# Side-chain replacements in a minibinder against a Flavobacterium recombinase

The target is a resolvase/invertase-type recombinase catalytic domain-containing protein from an unclassified Flavobacterium, possibly just one domain of it.

Target sequence: MTAVYTIEQNISTQENIVDGAKVYIDNVRGSVKFSDRTEGKKLMLEIENGNVKELHVHSIDRLGKNTIDILSTINLITSYGCNVIADKEGLQMLIDGKENPIAKMMIGILSTLSDKTLNEWKDY

Starting binder, 65 residues: MSRAEIERRRARLLEEIYYYADLVLELFIRLNRGEDPERTLAEIGRAHAKIKARIEELRRLKAMQ

Here is the predicted structure of the unmutated complex.
């Protein structure tokens, strides 16, 4: 299925609501890690089960509390075969089912940022 | 090297890693928009190298404990 993830303050700016998409809406402060968000957790379970093929967000900043969280979330979602589409940035992890070359470079850097030593520092 | 010196150096290295991670994300957004692609790619490569170097320093610092 196709999913949309958004934060309550700005539902009306999500211009690309896809017909038949399931909408996940969190009401959280930006300091909350994505994996700790009520609807973010529900969404990740569906992605892990292979039930979501495309995820739409207004902006990549919806996917984490900071850059490391955002990149880790995108990498994890993509690792389950789910595309991530961010409207504001015009960013797609897959284009016509094929890996976006810019996304490929970003994944290469994300692997560096996923180092176990860094994971021991949770707060930035 | 003292315990306090190790902790200060670790904190600084982590701050620098987060700084360059933020820069890399901004540079990817610029690249995706087609903004000065050759220069932007070079800047991404340089920032990535700085992240890698600092992670290696963190590993060495951990091995000293």
């Amino acid at each position: 299925m196709t999913a949309v993830y958004t934060i309550e303050q700005n539902i009306s700016t999500q211009e690309n609501i896809v017909d038949g998409a399931k909408v996940y809406i969190d009401n959280v402060r930006g300091s909350v890690k994505f994996s700790d968000r009520t609807e973010g957790k529900k969404l990740m379970l569906e992605i892990e089960n292979g039930n979501v093929k495309e995820l739409h967000v207004h902006s990549i900043d919806r996917l984490g509390k900071n850059t490391i969280d955002i990149l880790s979330t995108i990498n994890l979602i993509t690792s389950y075969g789910c595309n991530v589409i961010a409207d504001k940035e015009g960013l797609q992890m897959l284009i016509d089912g094929k890996e976006n070359p810019i996304a490929k470079m970003m994944i290469g850097i994300l692997s560096t940022l996923s180092d176990k030593t860094l994971n021991e520092w949770k707060d930035y | 090297m003292s315990r306090a010196e190790i902790e200060r150096r670790r904190a600084r290295l982590l701050e620098e890693i987060y700084y360059y991670a933020d820069l890399v994300l901004e540079l990817f957004i610029r690249l995706n928009r087609g903004e000065d692609p050759e220069r932007t790619l070079a800047e991404i490569g340089r920032a990535h190298a700085k992240i890698k170097a600092r992670i290696e320093e963190l590993r060495r610092l951990k091995a000293m404990q």

The target site is largely helical, with hydrophobic residues such as Met105, Ile109 and Leu118 alongside polar ones such as Thr67, Glu89 and Asp115. Two binder helices lie against it. All structures and binding effects here are computed, not measured.

Each mutant carries one replacement in the binder and is compared with the template, the best design so far.

## Asn32Asp

Binder Asn32, in helix 1, hydrogen-bonds to the target backbone at Glu89 and Gly90 and touches Leu91. Is Asn32Asp a good idea or a bad one?

Prediction: A bad idea; binding drops. No reliable pose emerges. Aspartate cannot donate hydrogen bonds as the amide does, and target Glu89 may repel it.

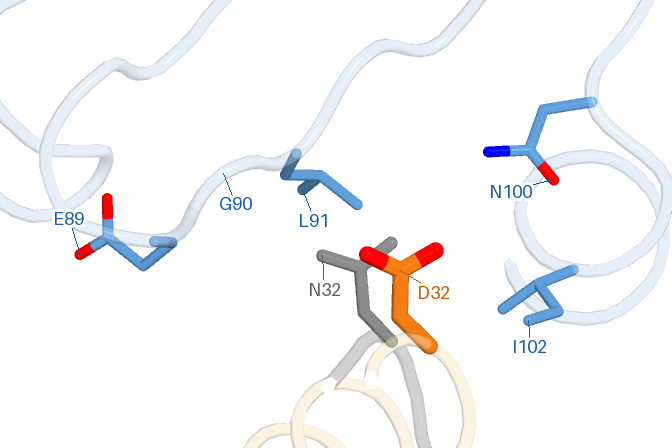
Asn32Asp near Glu89, Gly90 and Leu91, with the old side chain gray, the new one orange and target residues blue. Dashes in these pictures mark polar contacts in a single prediction; the text counts only contacts that most of the models share.

## Leu58Phe

Binder Leu58, in helix 2, rests on target Thr117. What happens to binding with Leu58Phe?

Prediction: It stays put. The ring finds no lasting partner, and binder His48 loses its packing against target Thr112. The extra bulk apparently adds nothing useful.

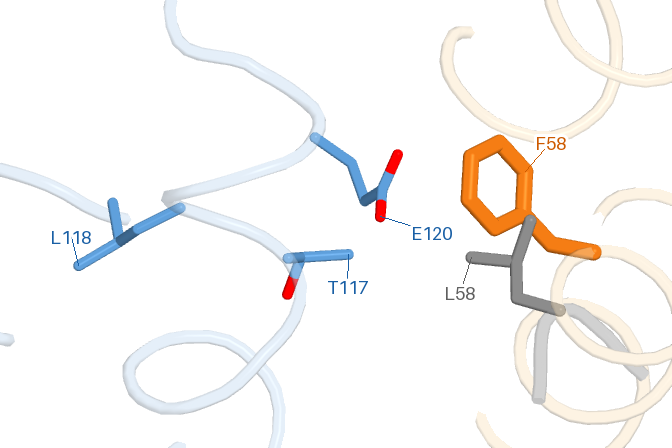
Leu58Phe beside target Thr117, Leu118 and Glu120.

## Asp22Asn

Binder Asp22, in helix 1, hydrogen-bonds to target Thr67. Does Asp22Asn undermine the template's binding?

Prediction: Yes, it does. Asparagine keeps the bond, so the contacts alone do not explain the loss. A charged acceptor may suit the threonine hydroxyl better.

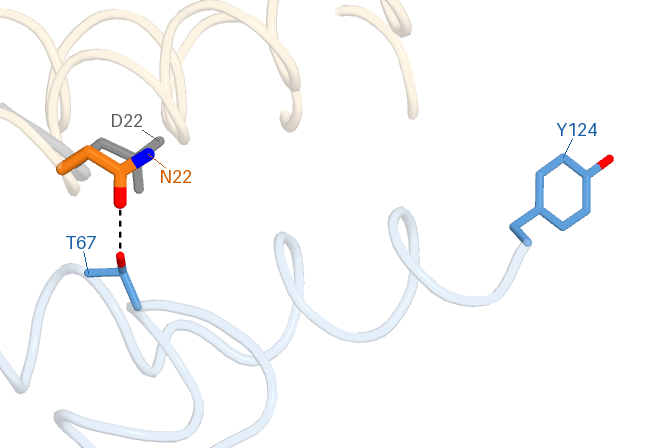
Asp22Asn with target Thr67 and Tyr124.

## Asp22Glu

True or false: Asp22Glu, which lengthens the acid bonded to target Thr67, weakens binding.

Prediction: True. The bond survives and binder Ile44 gains target Met105, but Asn32 loses its bond to target Gly90, and Ile51 leaves target Leu113. Charge alone seems insufficient; aspartate's shorter reach probably matters too.

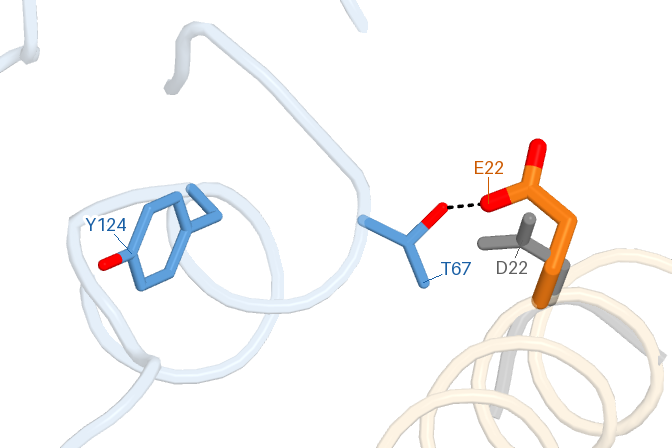
Asp22Glu with target Thr67 and Tyr124.

## Leu14Val

Binder Leu14, in helix 1, lies against target Trp121. Which binds more tightly, the Leu14Val mutant or the template?

Prediction: The mutant, which becomes the template. Val14 touches target Leu118 instead, as does binder Leu58, while Asn32 gains target Ile102. The shorter side chain may let the helices settle more snugly.

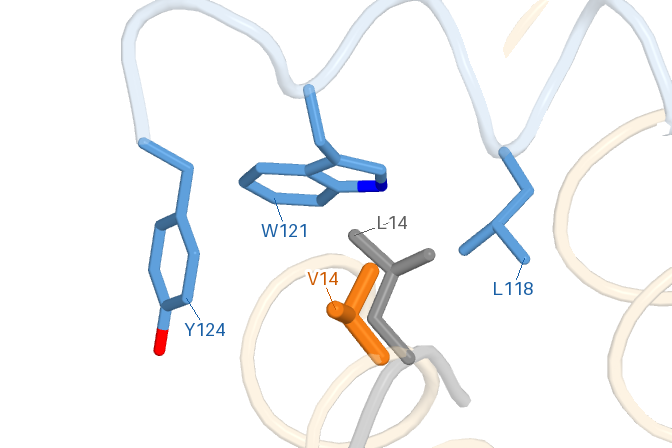
Leu14Val among target Leu118, Trp121 and Tyr124.

## Asn32Gly

Binder Asn32 now touches target Leu91 and Ile102 while bonding to the Glu89 and Gly90 backbone. Is Asn32Gly a good move?

Prediction: No, binding drops. Glycine only grazes Ile102. Binder Val14 and Leu61 gain target Lys122 and Trp121, respectively, but that apparently cannot make up for the missing amide.

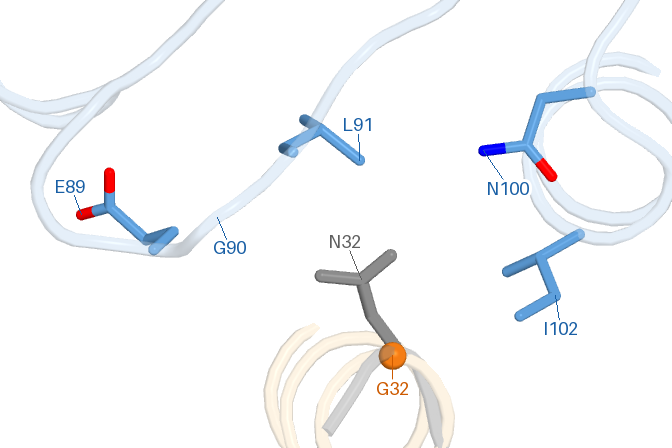
Asn32Gly near target Glu89, Gly90, Leu91 and Ile102.

## Arg59Gln

Binder Arg59, in helix 2, forms a salt bridge with target Asp115 and touches Thr117. How does binding respond to Arg59Gln?

Prediction: It holds steady. Glutamine keeps neither contact, and binder His48 loses its hydrogen bond to target Thr112. The salt bridge may contribute little, as is common where water competes for the charges.

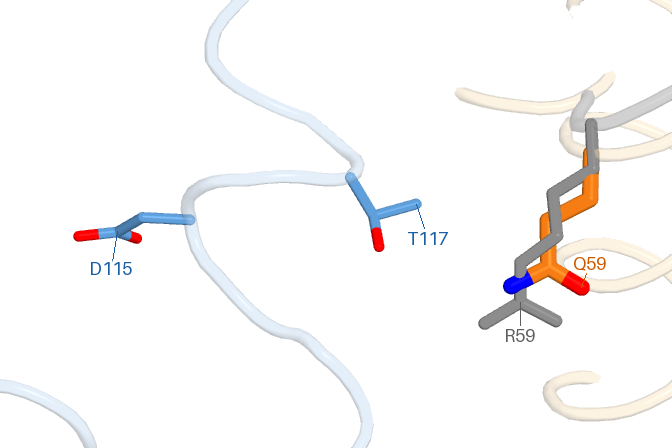
Arg59Gln opposite target Asp115 and Thr117.

## Val24Ala

Binder Val24, in helix 1, sits against target Ile109. Does Val24Ala undercut what the template does well?

Prediction: No, it builds on it, and the mutant becomes the template. Alanine has no stable target contact. Binder Val14 gains target Lys122 and Leu61 gains Trp121, but both also did so in Asn32Gly, so they are an incomplete explanation. Alanine's preference for helices may help.

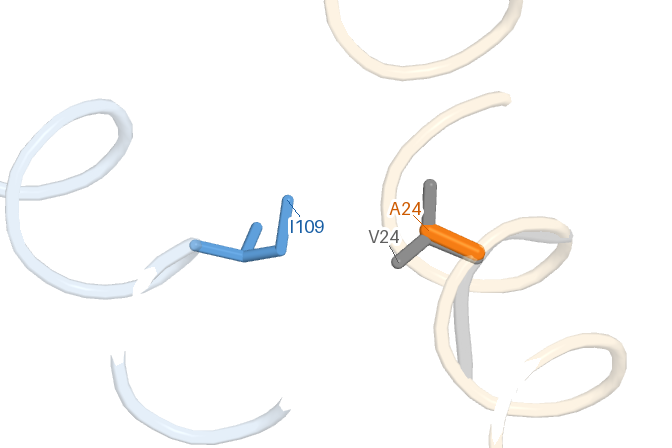
Val24Ala beside target Ile109.

## Phe28Glu

Binder Phe28, in helix 1, covers target Met105, Met106 and Ile109. True or false: Phe28Glu makes a weaker binder.

Prediction: True, and by a wide margin. Glutamate makes no lasting contact, binder Leu41 leaves target Met105, and Asn32 loses its bond to target Glu89. This oily patch probably cannot accommodate a charge.

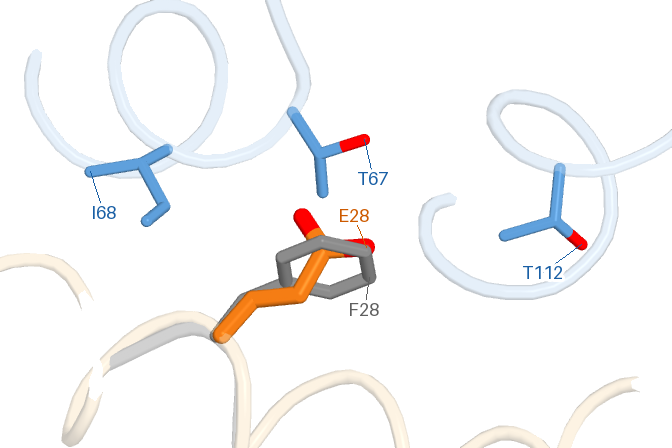
Phe28Glu with target Thr67, Ile68 and Thr112, the old binder laid onto the new pose.

## His48Ser

Binder His48, in helix 2, touches target Ile109 and Thr112 and hydrogen-bonds to the latter. Does His48Ser or the template bind more tightly?

Prediction: Neither; they look equivalent. Serine loses these contacts, but binder Lys52 now meets target Thr112, perhaps compensating.

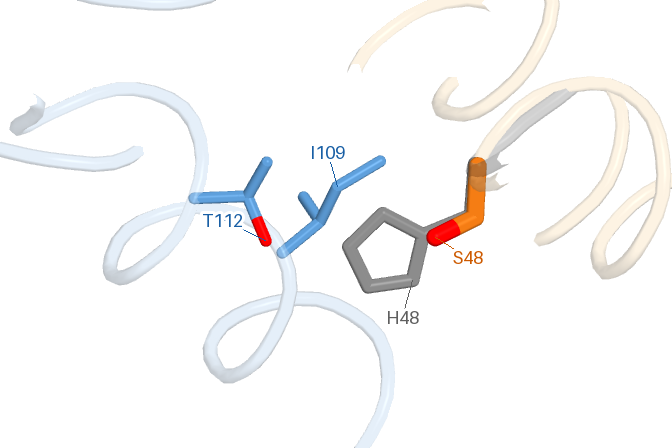
His48Ser near target Ile109 and Thr112.

## Leu61Asn

Binder Leu61, late in helix 2, leans on target Trp121. Is Leu61Asn a good or bad idea?

Prediction: Neither, really; binding holds steady. Asparagine lets go of Trp121, and binder Arg10 loses its bond to that residue's backbone. Binder Val14 picks up target Leu118 and Trp121, which may offset the losses.

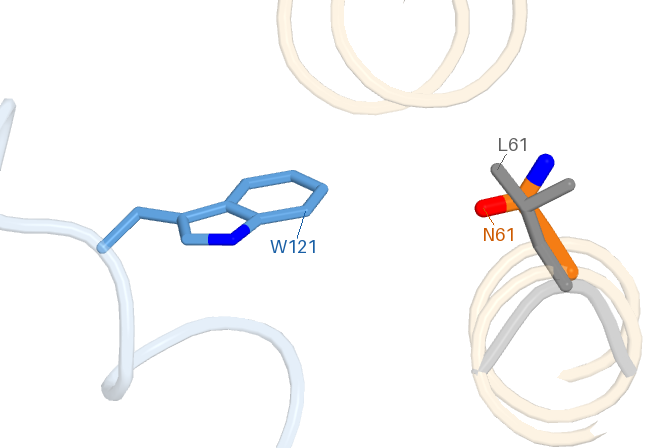
Leu61Asn beside target Trp121.

## Leu58Pro

In the current template, binder Leu58 contacts target Leu118 and Trp121. What does Leu58Pro do to binding?

Prediction: Binding decreases. Proline touches target Trp121 and Tyr124, but the binder shifts position, and Ala21 leaves target Leu113. Lacking a backbone NH, proline probably distorts helix 2.

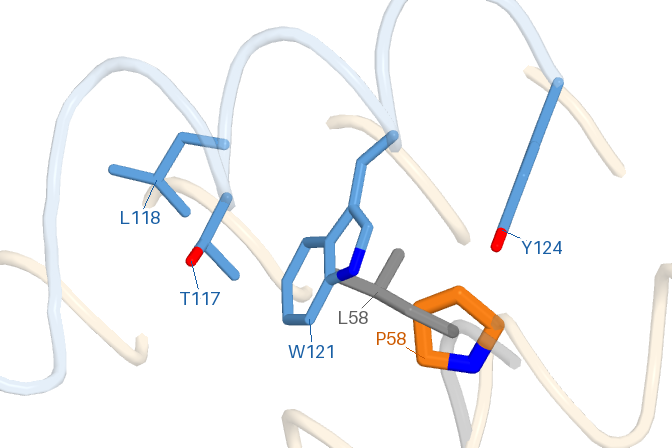
Leu58Pro among target Thr117, Leu118, Trp121 and Tyr124.

## Leu25Ala

Binder Leu25, in helix 1, nestles against target Ile60, Thr67 and Met106. Does Leu25Ala undermine the template?

Prediction: Yes, severely. Alanine touches only target Leu71. A methyl group likely leaves much of this largely hydrophobic pocket empty.

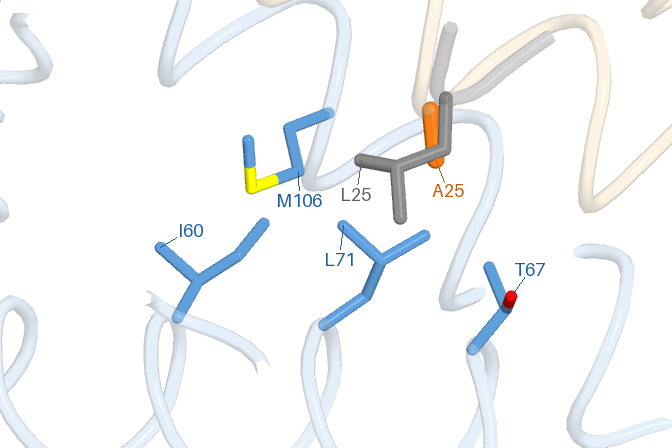
Leu25Ala among target Ile60, Thr67, Leu71 and Met106.

## Ile55Phe

Binder Ile55, in helix 2, meets target Thr112 and Asp115. True or false: Ile55Phe weakens binding.

Prediction: True. The ring reaches target Thr112, Leu113, Thr117 and Leu118, but binder Leu58 loses Leu118 and Arg59 loses its salt bridge. The larger side chain seems to crowd out its neighbors.

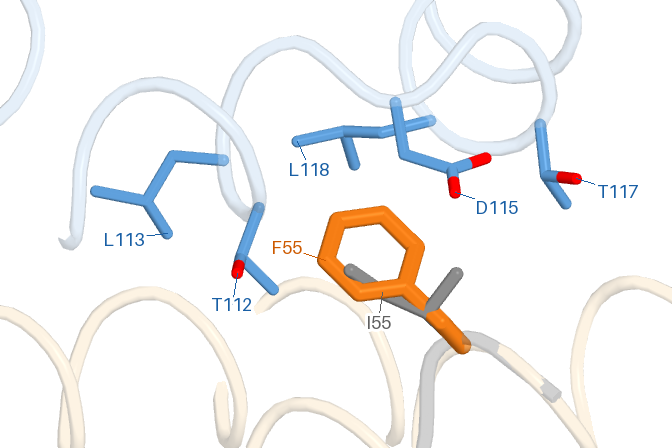
Ile55Phe with target Thr112, Leu113, Asp115, Thr117 and Leu118.

## Leu61Pro

Leu61Pro replaces a binder leucine that rests on target Trp121. Which holds the target better, mutant or template?

Prediction: The template. Proline makes no stable contact, and binder Lys62 and Arg10 lose interactions with Trp121. Asparagine gave up the same contacts harmlessly, so a disrupted helix end is the likelier cause.

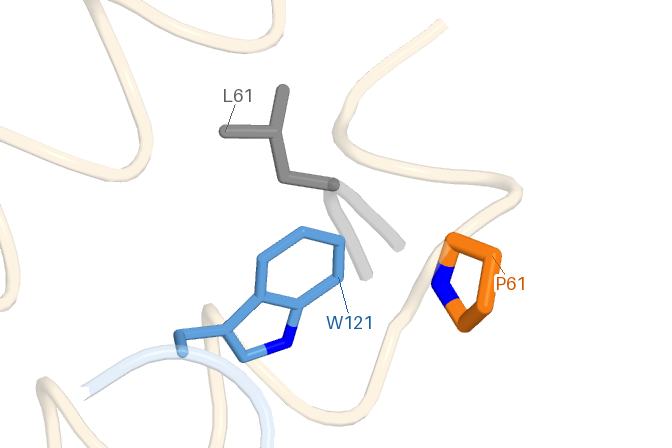
Leu61Pro beside target Trp121.

## Leu61Asp

Is Leu61Asp, which swaps that same leucine on target Trp121 for an acid, good or bad for binding?

Prediction: Neither; binding barely moves. Aspartate has no lasting partner, while binder Val14 again takes up target Leu118 and Trp121, and Tyr18 gains target Tyr124. Position 61 is probably exposed enough to tolerate a charge.

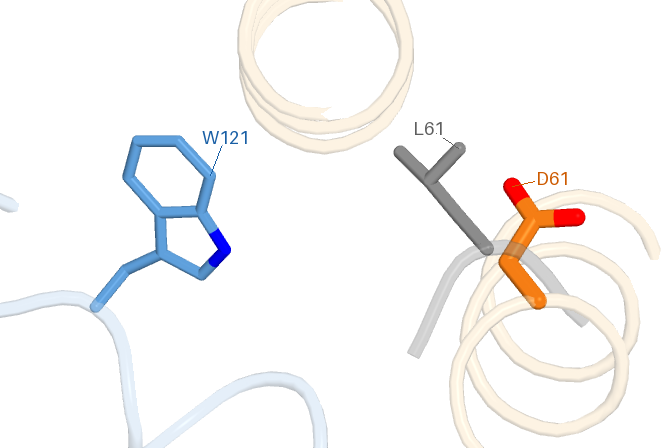
Leu61Asp beside target Trp121.

## Phe28Ile

Binder Phe28 spans target Met105, Met106 and Ile109. What happens to binding with Phe28Ile?

Prediction: Binding increases, and the mutant becomes the template. Isoleucine keeps both methionines, while binder Ala24 takes over Ile109. Unlike glutamate, it preserves the hydrophobic surface, and its smaller size may allow a closer fit.

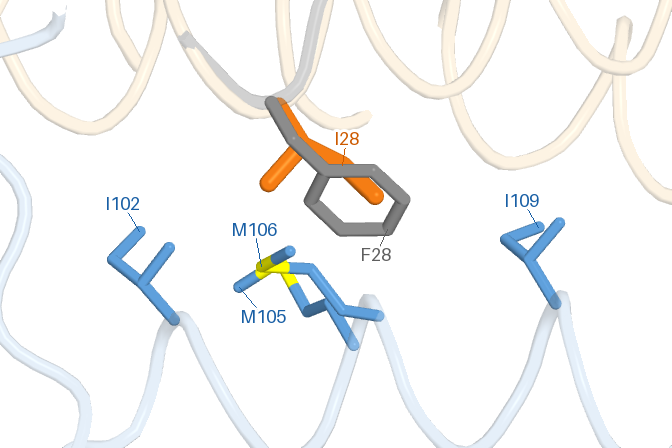
Phe28Ile among target Ile102, Met105, Met106 and Ile109.

## The resulting design

The best design is Leu14Val + Val24Ala + Phe28Ile. It is predicted to bind far better than the starting binder, with a confidently modelled interface.

Final sequence: MSRAEIERRRARLVEEIYYYADLALELIIRLNRGEDPERTLAEIGRAHAKIKARIEELRRLKAMQ

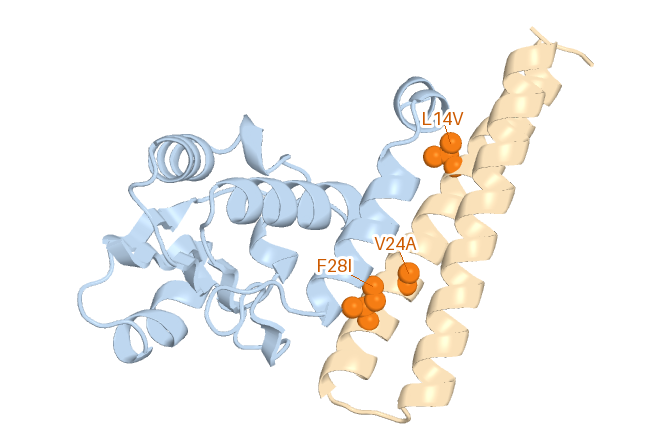
The final complex, target pale blue and binder pale orange, with side chains that differ from the start as orange spheres.

## What does this target want from a binder?

The predictions favor a hydrophobic center on helix 1: leucine at 25 against target Ile60 and Thr67, and isoleucine at 28 against Met105 and Met106. They also favor compact residues at 14 (valine) and 24 (alanine). Specific polar side chains flank the center, with Asp22 bonding to target Thr67 and Asn32 to the Glu89 and Gly90 backbone.

Helix 2 looks more forgiving, accepting Ser48, Phe58, Gln59, and Asn or Asp at 61, each tested singly. The predictions argue against alanine at 25, an acid at 28, asparagine or glutamate at 22, aspartate or glycine at 32, a bulky ring at 55, and proline at 58 or 61.